# Antibody replacements against the bacterial ribonuclease VapC

Target, ribonuclease VapC: MAAVIYLDTHVVVWLYAGDLELLPQGVRDLLEREELVISPMVELELQYLYESGRTTQPARVVVDALEEEIGLSRCGLPFGQVIAKALEQDWTRDPFDRVIVAQARARRLPLVTRDQTIRDHYREAIWIE

Starting antibody Fv: VH: QVQLVQSGAEVKKPGASVKVSCKASGYTFFMSTIHWVRQAPGQGLEWVGWIRGLSGRTFYAQKFRGRVTMTRDTSISTAYMELSRLRSDDTAVYYCARSKGKSKTGELDYWGRGTLVTVSS VL: QAVLTQPPSVSGAPGQRVTISCTGSSSFSGGGFYVHWYQQLPGTAPKLLIYGNSNRRSGVPDRFSGSKSGTSASLAITGLQAEDEADYYCQSYDSSSGRVVFGGGTQLTVL

The site on VapC combines a hydrophobic patch, including Leu15, Leu20, Leu66 and Ile70, with the acidic residues Glu32, Glu68 and Glu69. The starting antibody meets it through heavy-chain residues, with no light-chain contacts. Numbering is sequential along each chain. All structures and outcomes here are computed, and none has been confirmed by experiment. Each mutant is built on the best design so far, the incumbent, and compared with it.

## CDR-H2 and CDR-H3

Q: What does heavy-chain G53I+R98K do?

A: It scores above the start and becomes the incumbent. Position 53 in CDR-H2 has no lasting target contact as either residue. In CDR-H3, Arg98 forms a salt bridge with target Glu69, whereas Lys98 only grazes it, and heavy-chain Lys100 now rests against that glutamate. These contacts do not readily explain the gain.

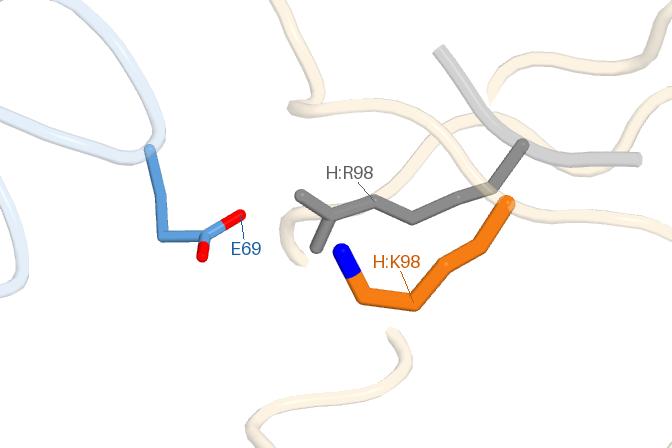
Heavy-chain R98K beside target Glu69, with the old side chain gray, the new one orange and the target blue. Each close-up shows one of several predicted models, with close polar atoms joined by dashes; the description keeps to bonds found in a majority of the models.

Q: How does heavy-chain L54P+K100R fare?

A: It comes out behind in the prediction and is dropped. In the incumbent, heavy-chain Leu54 lies against target Leu15 and Arg28, and heavy-chain Lys100 against target Glu68 and Glu69. The mutant cannot be placed reliably. Proline may distort CDR-H2, but its effect cannot be separated from the arginine's.

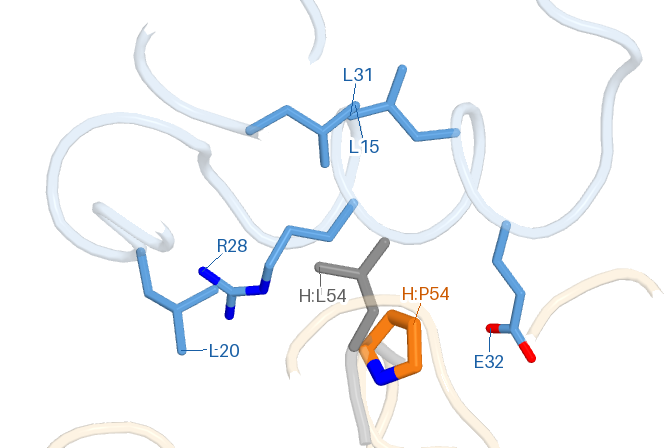
Heavy-chain L54P with target Leu15, Leu20, Arg28, Leu31 and Glu32.

## Around the hydrophobic patch

Q: What happens with heavy-chain M31L alone?

A: The replacement is predicted to strengthen binding and is kept. Both side chains reach from CDR-H1 to target Leu15, Leu66, Glu69 and Ile70. Since the partners are unchanged, the branched, less flexible leucine probably fits the same surface better or loses less freedom on burial.

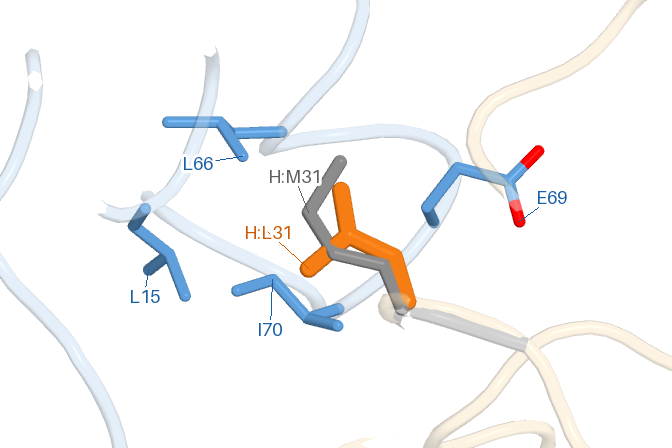
Heavy-chain M31L among target Leu15, Leu66, Glu69 and Ile70.

Q: Where does heavy-chain L54Y+K98R land?

A: It comes out ahead in the prediction, and both replacements carry forward. Tyr54 trades leucine's packing against target Leu15 and Arg28 for packing against Glu32 and Ile70, plus a backbone hydrogen bond to Arg28. Heavy-chain Arg98 restores the salt bridge to target Glu69. Nearby, heavy-chain Phe30 exchanges target Tyr16 and Ala17 for Leu23, and heavy-chain Thr74 leaves target Leu20. The broad ring, the charge pair or both could account for the gain.

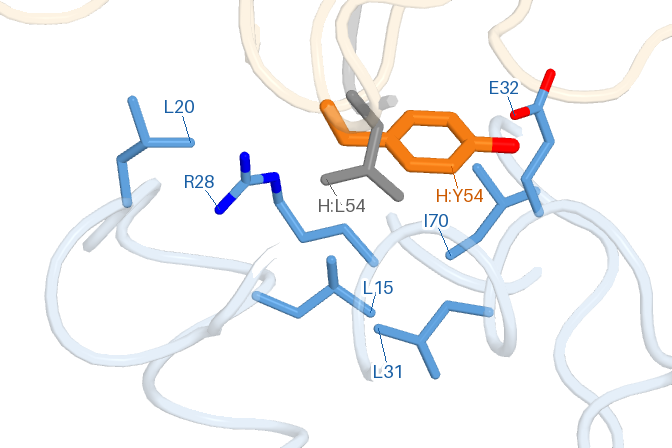
Heavy-chain L54Y with target Leu15, Arg28, Glu32 and Ile70.

Q: What should we expect of heavy-chain L31S+K102F?

A: The pair is predicted to destabilize the complex severely, so the incumbent stays. No dependable pose emerges, but the old contacts suggest reasons. Serine is small and polar for the patch that heavy-chain Leu31 covers. In CDR-H3, Lys102 donates hydrogen bonds to the backbone of target Leu31, Glu32 and Glu34, which a phenylalanine side chain cannot do.

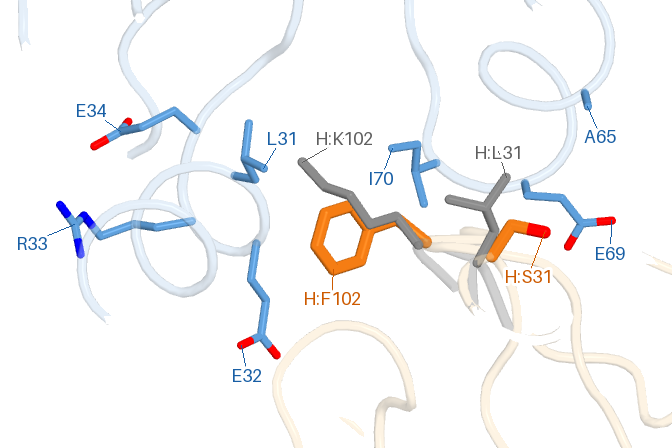
Heavy-chain L31S+K102F laid onto the incumbent's pose, with target Leu31, Glu32, Glu34, Ala65, Glu69 and Ile70.

Q: And heavy-chain L31M+S32T?

A: This mutant scores far below the incumbent and is set aside. Its placement is uncertain. It gives up the preferred leucine against target Leu15, Leu66, Glu69 and Ile70, although methionine occupies that spot in the start. Heavy-chain Ser32 has no consistent target contact, so any harm from threonine may come through loop shape. The contacts leave the size of the loss unexplained.

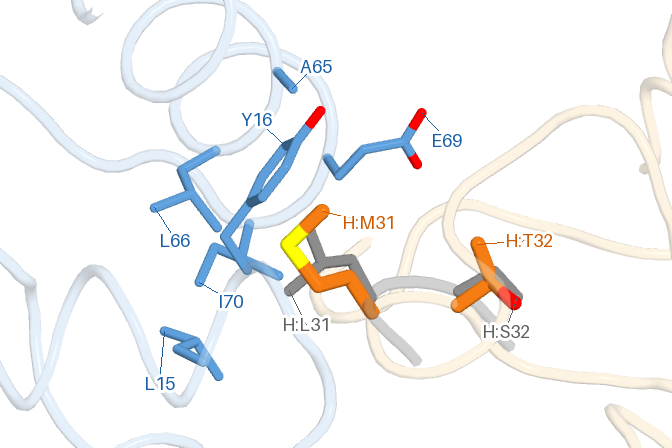
Heavy-chain L31M+S32T near target Leu15, Tyr16, Leu66, Glu69 and Ile70.

## CDR-H2 and the surface around target Glu32

Q: What follows from heavy-chain Y54E?

A: It is predicted to weaken binding greatly, and Tyr54 stays. The tyrosine lies against target Glu32 and Ile70, while the mutant has no trustworthy pose. Glutamate removes the aromatic surface and would bring a negative charge close to target Glu32, so lost packing and repulsion are both plausible causes.

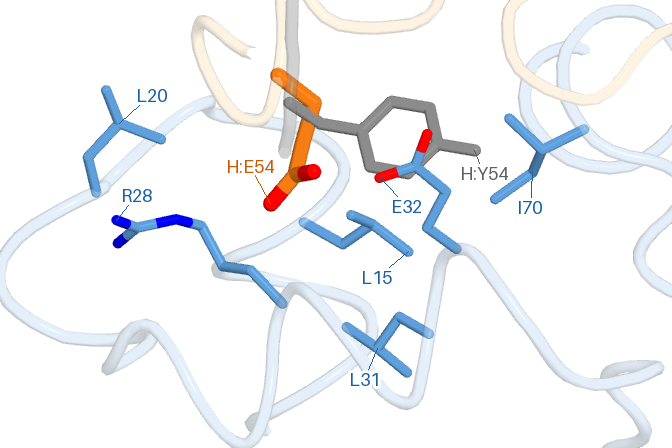
Heavy-chain Y54E with target Leu15, Arg28, Glu32 and Ile70.

Q: How does heavy-chain F30Y+S55F compare?

A: It scores below the incumbent and is not kept. Of Phe30's target partners, Leu15, Gly18, Leu20 and Leu23, Tyr30 retains only Gly18. Heavy-chain Phe55 spreads over target Leu15, Leu20, Leu23, Arg28, Leu31 and Glu32, but forfeits serine's hydrogen bonds to Gln25 and Glu32. Heavy-chain Leu31 also loses target Leu15, and heavy-chain Tyr54 its bond to target Arg28. The new packing may come at the expense of polar contacts and the neighbors' fit.

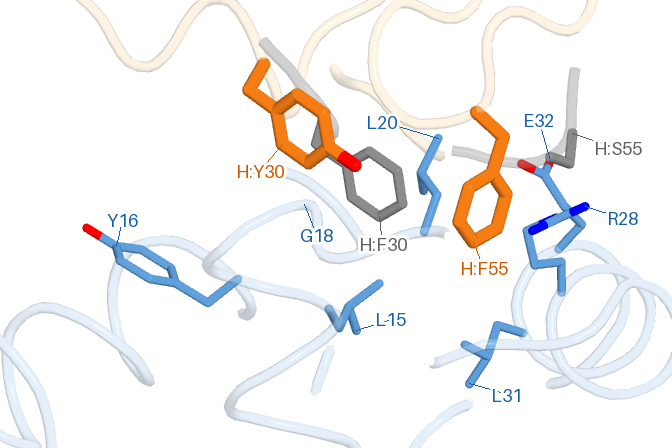
Heavy-chain F30Y+S55F with target Leu15, Gly18, Leu20, Arg28 and Glu32.

Q: What about heavy-chain S55M+R57Q?

A: It falls far behind in the prediction and is discarded. In the incumbent, Ser55 hydrogen-bonds to target Glu32 and Arg57 forms a salt bridge with it. Methionine lacks the hydroxyl and glutamine the charge, which may explain the loss, though the mutant's geometry is too uncertain to read.

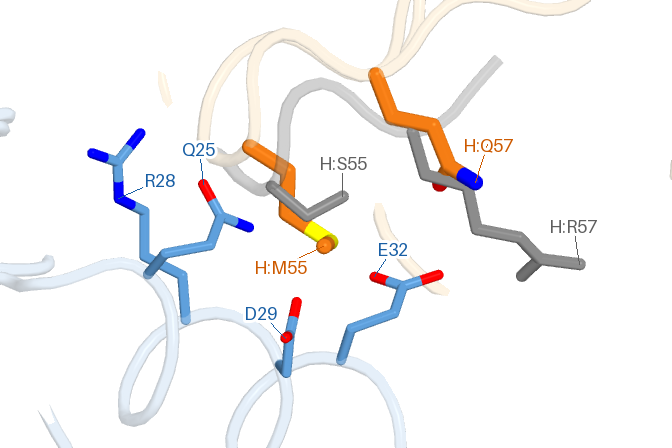
Heavy-chain S55M+R57Q beside target Gln25, Arg28, Asp29 and Glu32.

Q: Which way does heavy-chain Y54H+S55E go?

A: It is predicted to destabilize the complex sharply, leaving the incumbent in place. No reliable arrangement is found. Histidine offers less surface than tyrosine to target Glu32 and Ile70, and glutamate puts an acid where serine donates a hydrogen bond to Glu32. Either could be costly.

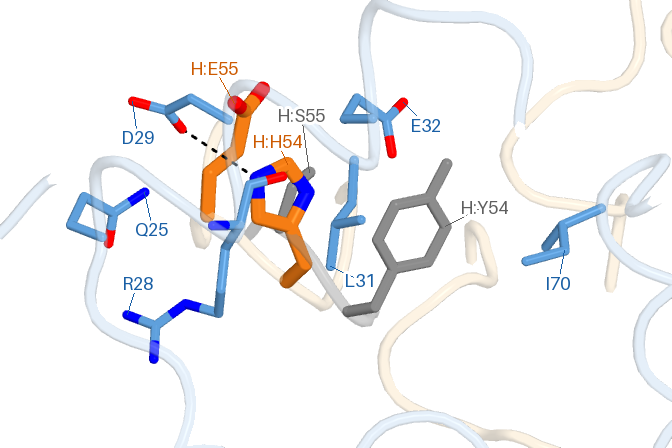
Heavy-chain Y54H+S55E with target Gln25, Arg28, Glu32 and Ile70.

Q: What is the effect of heavy-chain R52K+Y54L?

A: The mutant scores far below the incumbent and is dropped. Lys52 still touches target Glu32 but lacks arginine's salt bridge, and heavy-chain Leu54 returns to target Leu15 and Arg28, leaving Glu32 and Ile70. Heavy-chain Ser55 and Arg57 also stop packing against that glutamate, although heavy-chain Thr74 regains target Leu20. Together the replacements appear to loosen the loop's hold on target Glu32.

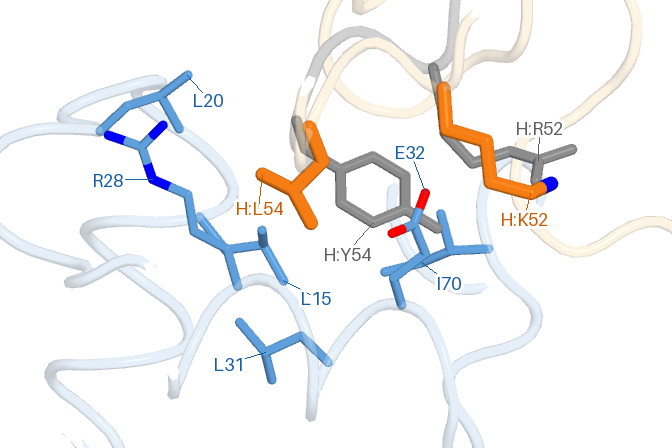
Heavy-chain R52K+Y54L with target Leu15, Arg28, Glu32 and Ile70.

Q: And heavy-chain R52Y by itself?

A: A large weakening of binding is predicted, so Arg52 remains. The arginine both lies against target Glu32 and pairs with its charge. Although the mutant cannot be positioned with confidence, the likely lesson is that a bulky neutral ring cannot stand in for this salt bridge.

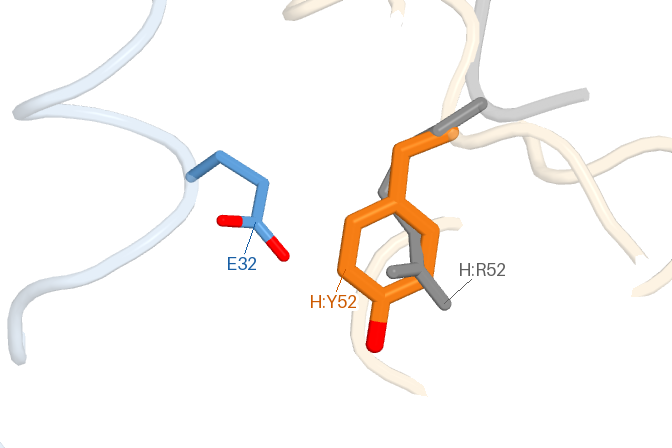
Heavy-chain R52Y beside target Glu32.

## The CDR-H1 edge and heavy-chain position 57

Q: What does heavy-chain F30T+R57S bring?

A: It is predicted to stabilize the complex and becomes the incumbent. Thr30 keeps only target Gly18, releasing Leu15, Leu20 and Leu23, and heavy-chain Ser57 swaps the salt bridge with target Glu32 for a hydrogen bond. Meanwhile heavy-chain Thr28, Leu31 and Tyr54 gain packing against target Tyr16, Ala65 and Leu15, respectively, though Tyr54 loses its backbone bond to target Arg28. Smaller side chains may let the neighbors settle better, but neither replacement can be credited alone.

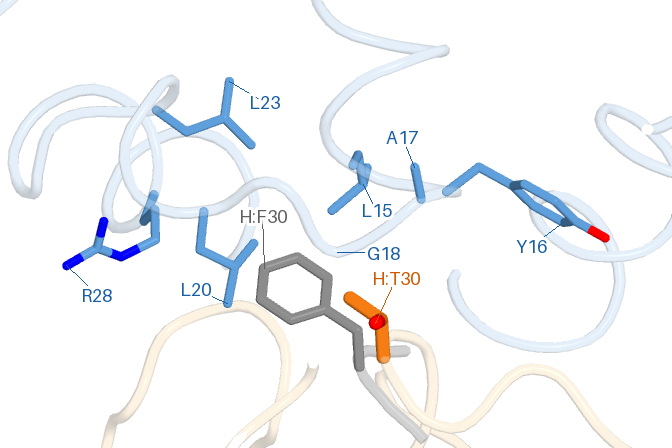
Heavy-chain F30T with target Leu15, Tyr16, Gly18, Leu20 and Leu23.

Q: How does heavy-chain T28N+S57R turn out?

A: It scores above the incumbent, and both replacements are kept. Where Thr28 leans on target Tyr16, Asn28 hydrogen-bonds to that residue's backbone. Heavy-chain Arg57 recovers its packing and salt bridge with target Glu32 in place of serine's hydrogen bond. Either polar contact may contribute.

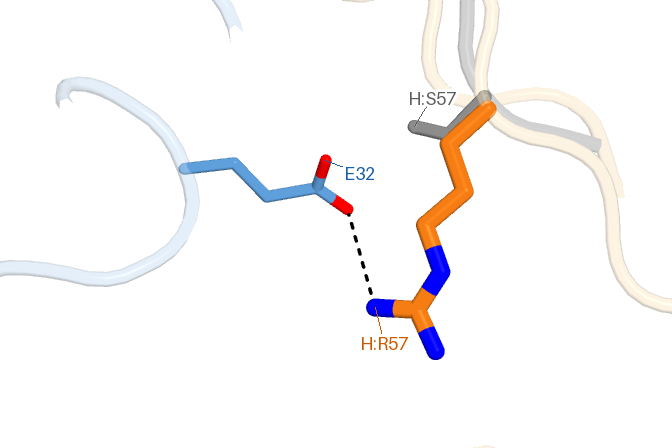
Heavy-chain S57R beside target Glu32.

## The whole interface

The best design overall: VH: QVQLVQSGAEVKKPGASVKVSCKASGYNFTLSTIHWVRQAPGQGLEWVGWIRIYSGRTFYAQKFRGRVTMTRDTSISTAYMELSRLRSDDTAVYYCARSKGKSKTGELDYWGRGTLVTVSS VL: QAVLTQPPSVSGAPGQRVTISCTGSSSFSGGGFYVHWYQQLPGTAPKLLIYGNSNRRSGVPDRFSGSKSGTSASLAITGLQAEDEADYYCQSYDSSSGRVVFGGGTQLTVL

It carries heavy-chain T28N+F30T+M31L+G53I+L54Y and scores far above the start, with a confidently predicted interface.

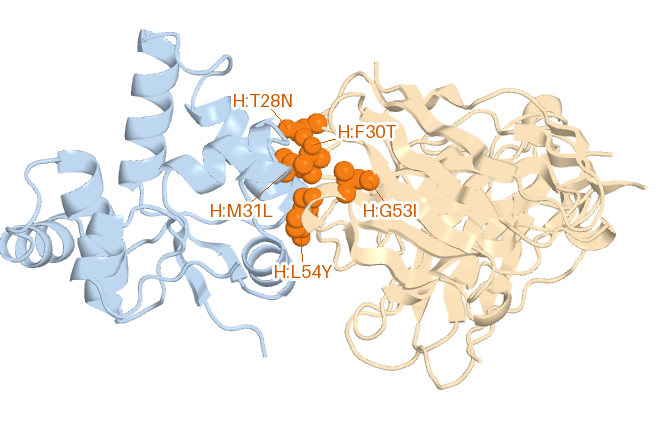
The whole final complex, with the target pale blue, the binder pale orange and side chains that differ from the start as orange spheres.

The predictions favor a hydrophobic center bordered by positive charges. Heavy-chain position 31 does best with leucine, against target Leu15, Ala65, Leu66 and Glu69, and this is the only gain traced to a single replacement. At heavy-chain position 54 they favor tyrosine, spanning target Leu15, Leu31, Glu32 and Ile70.

Around target Glu32, the favored arrangement is heavy-chain Arg52 and Arg57 for salt bridges, with a small, hydrogen-bonding Ser55. In CDR-H3, Arg98 and Lys100 pair with target Glu69 and Glu68, while heavy-chain Lys102 bonds to the target backbone. Compact polar residues, Asn28 and Thr30, suit the edge of CDR-H1.

The clearest things to avoid are glutamate at heavy-chain position 54 and tyrosine at 52. On the evidence of paired replacements only, the predictions also disfavor heavy-chain serine at 31, lysine at 52, proline at 54, bulky or acidic residues at 55 and phenylalanine at 102.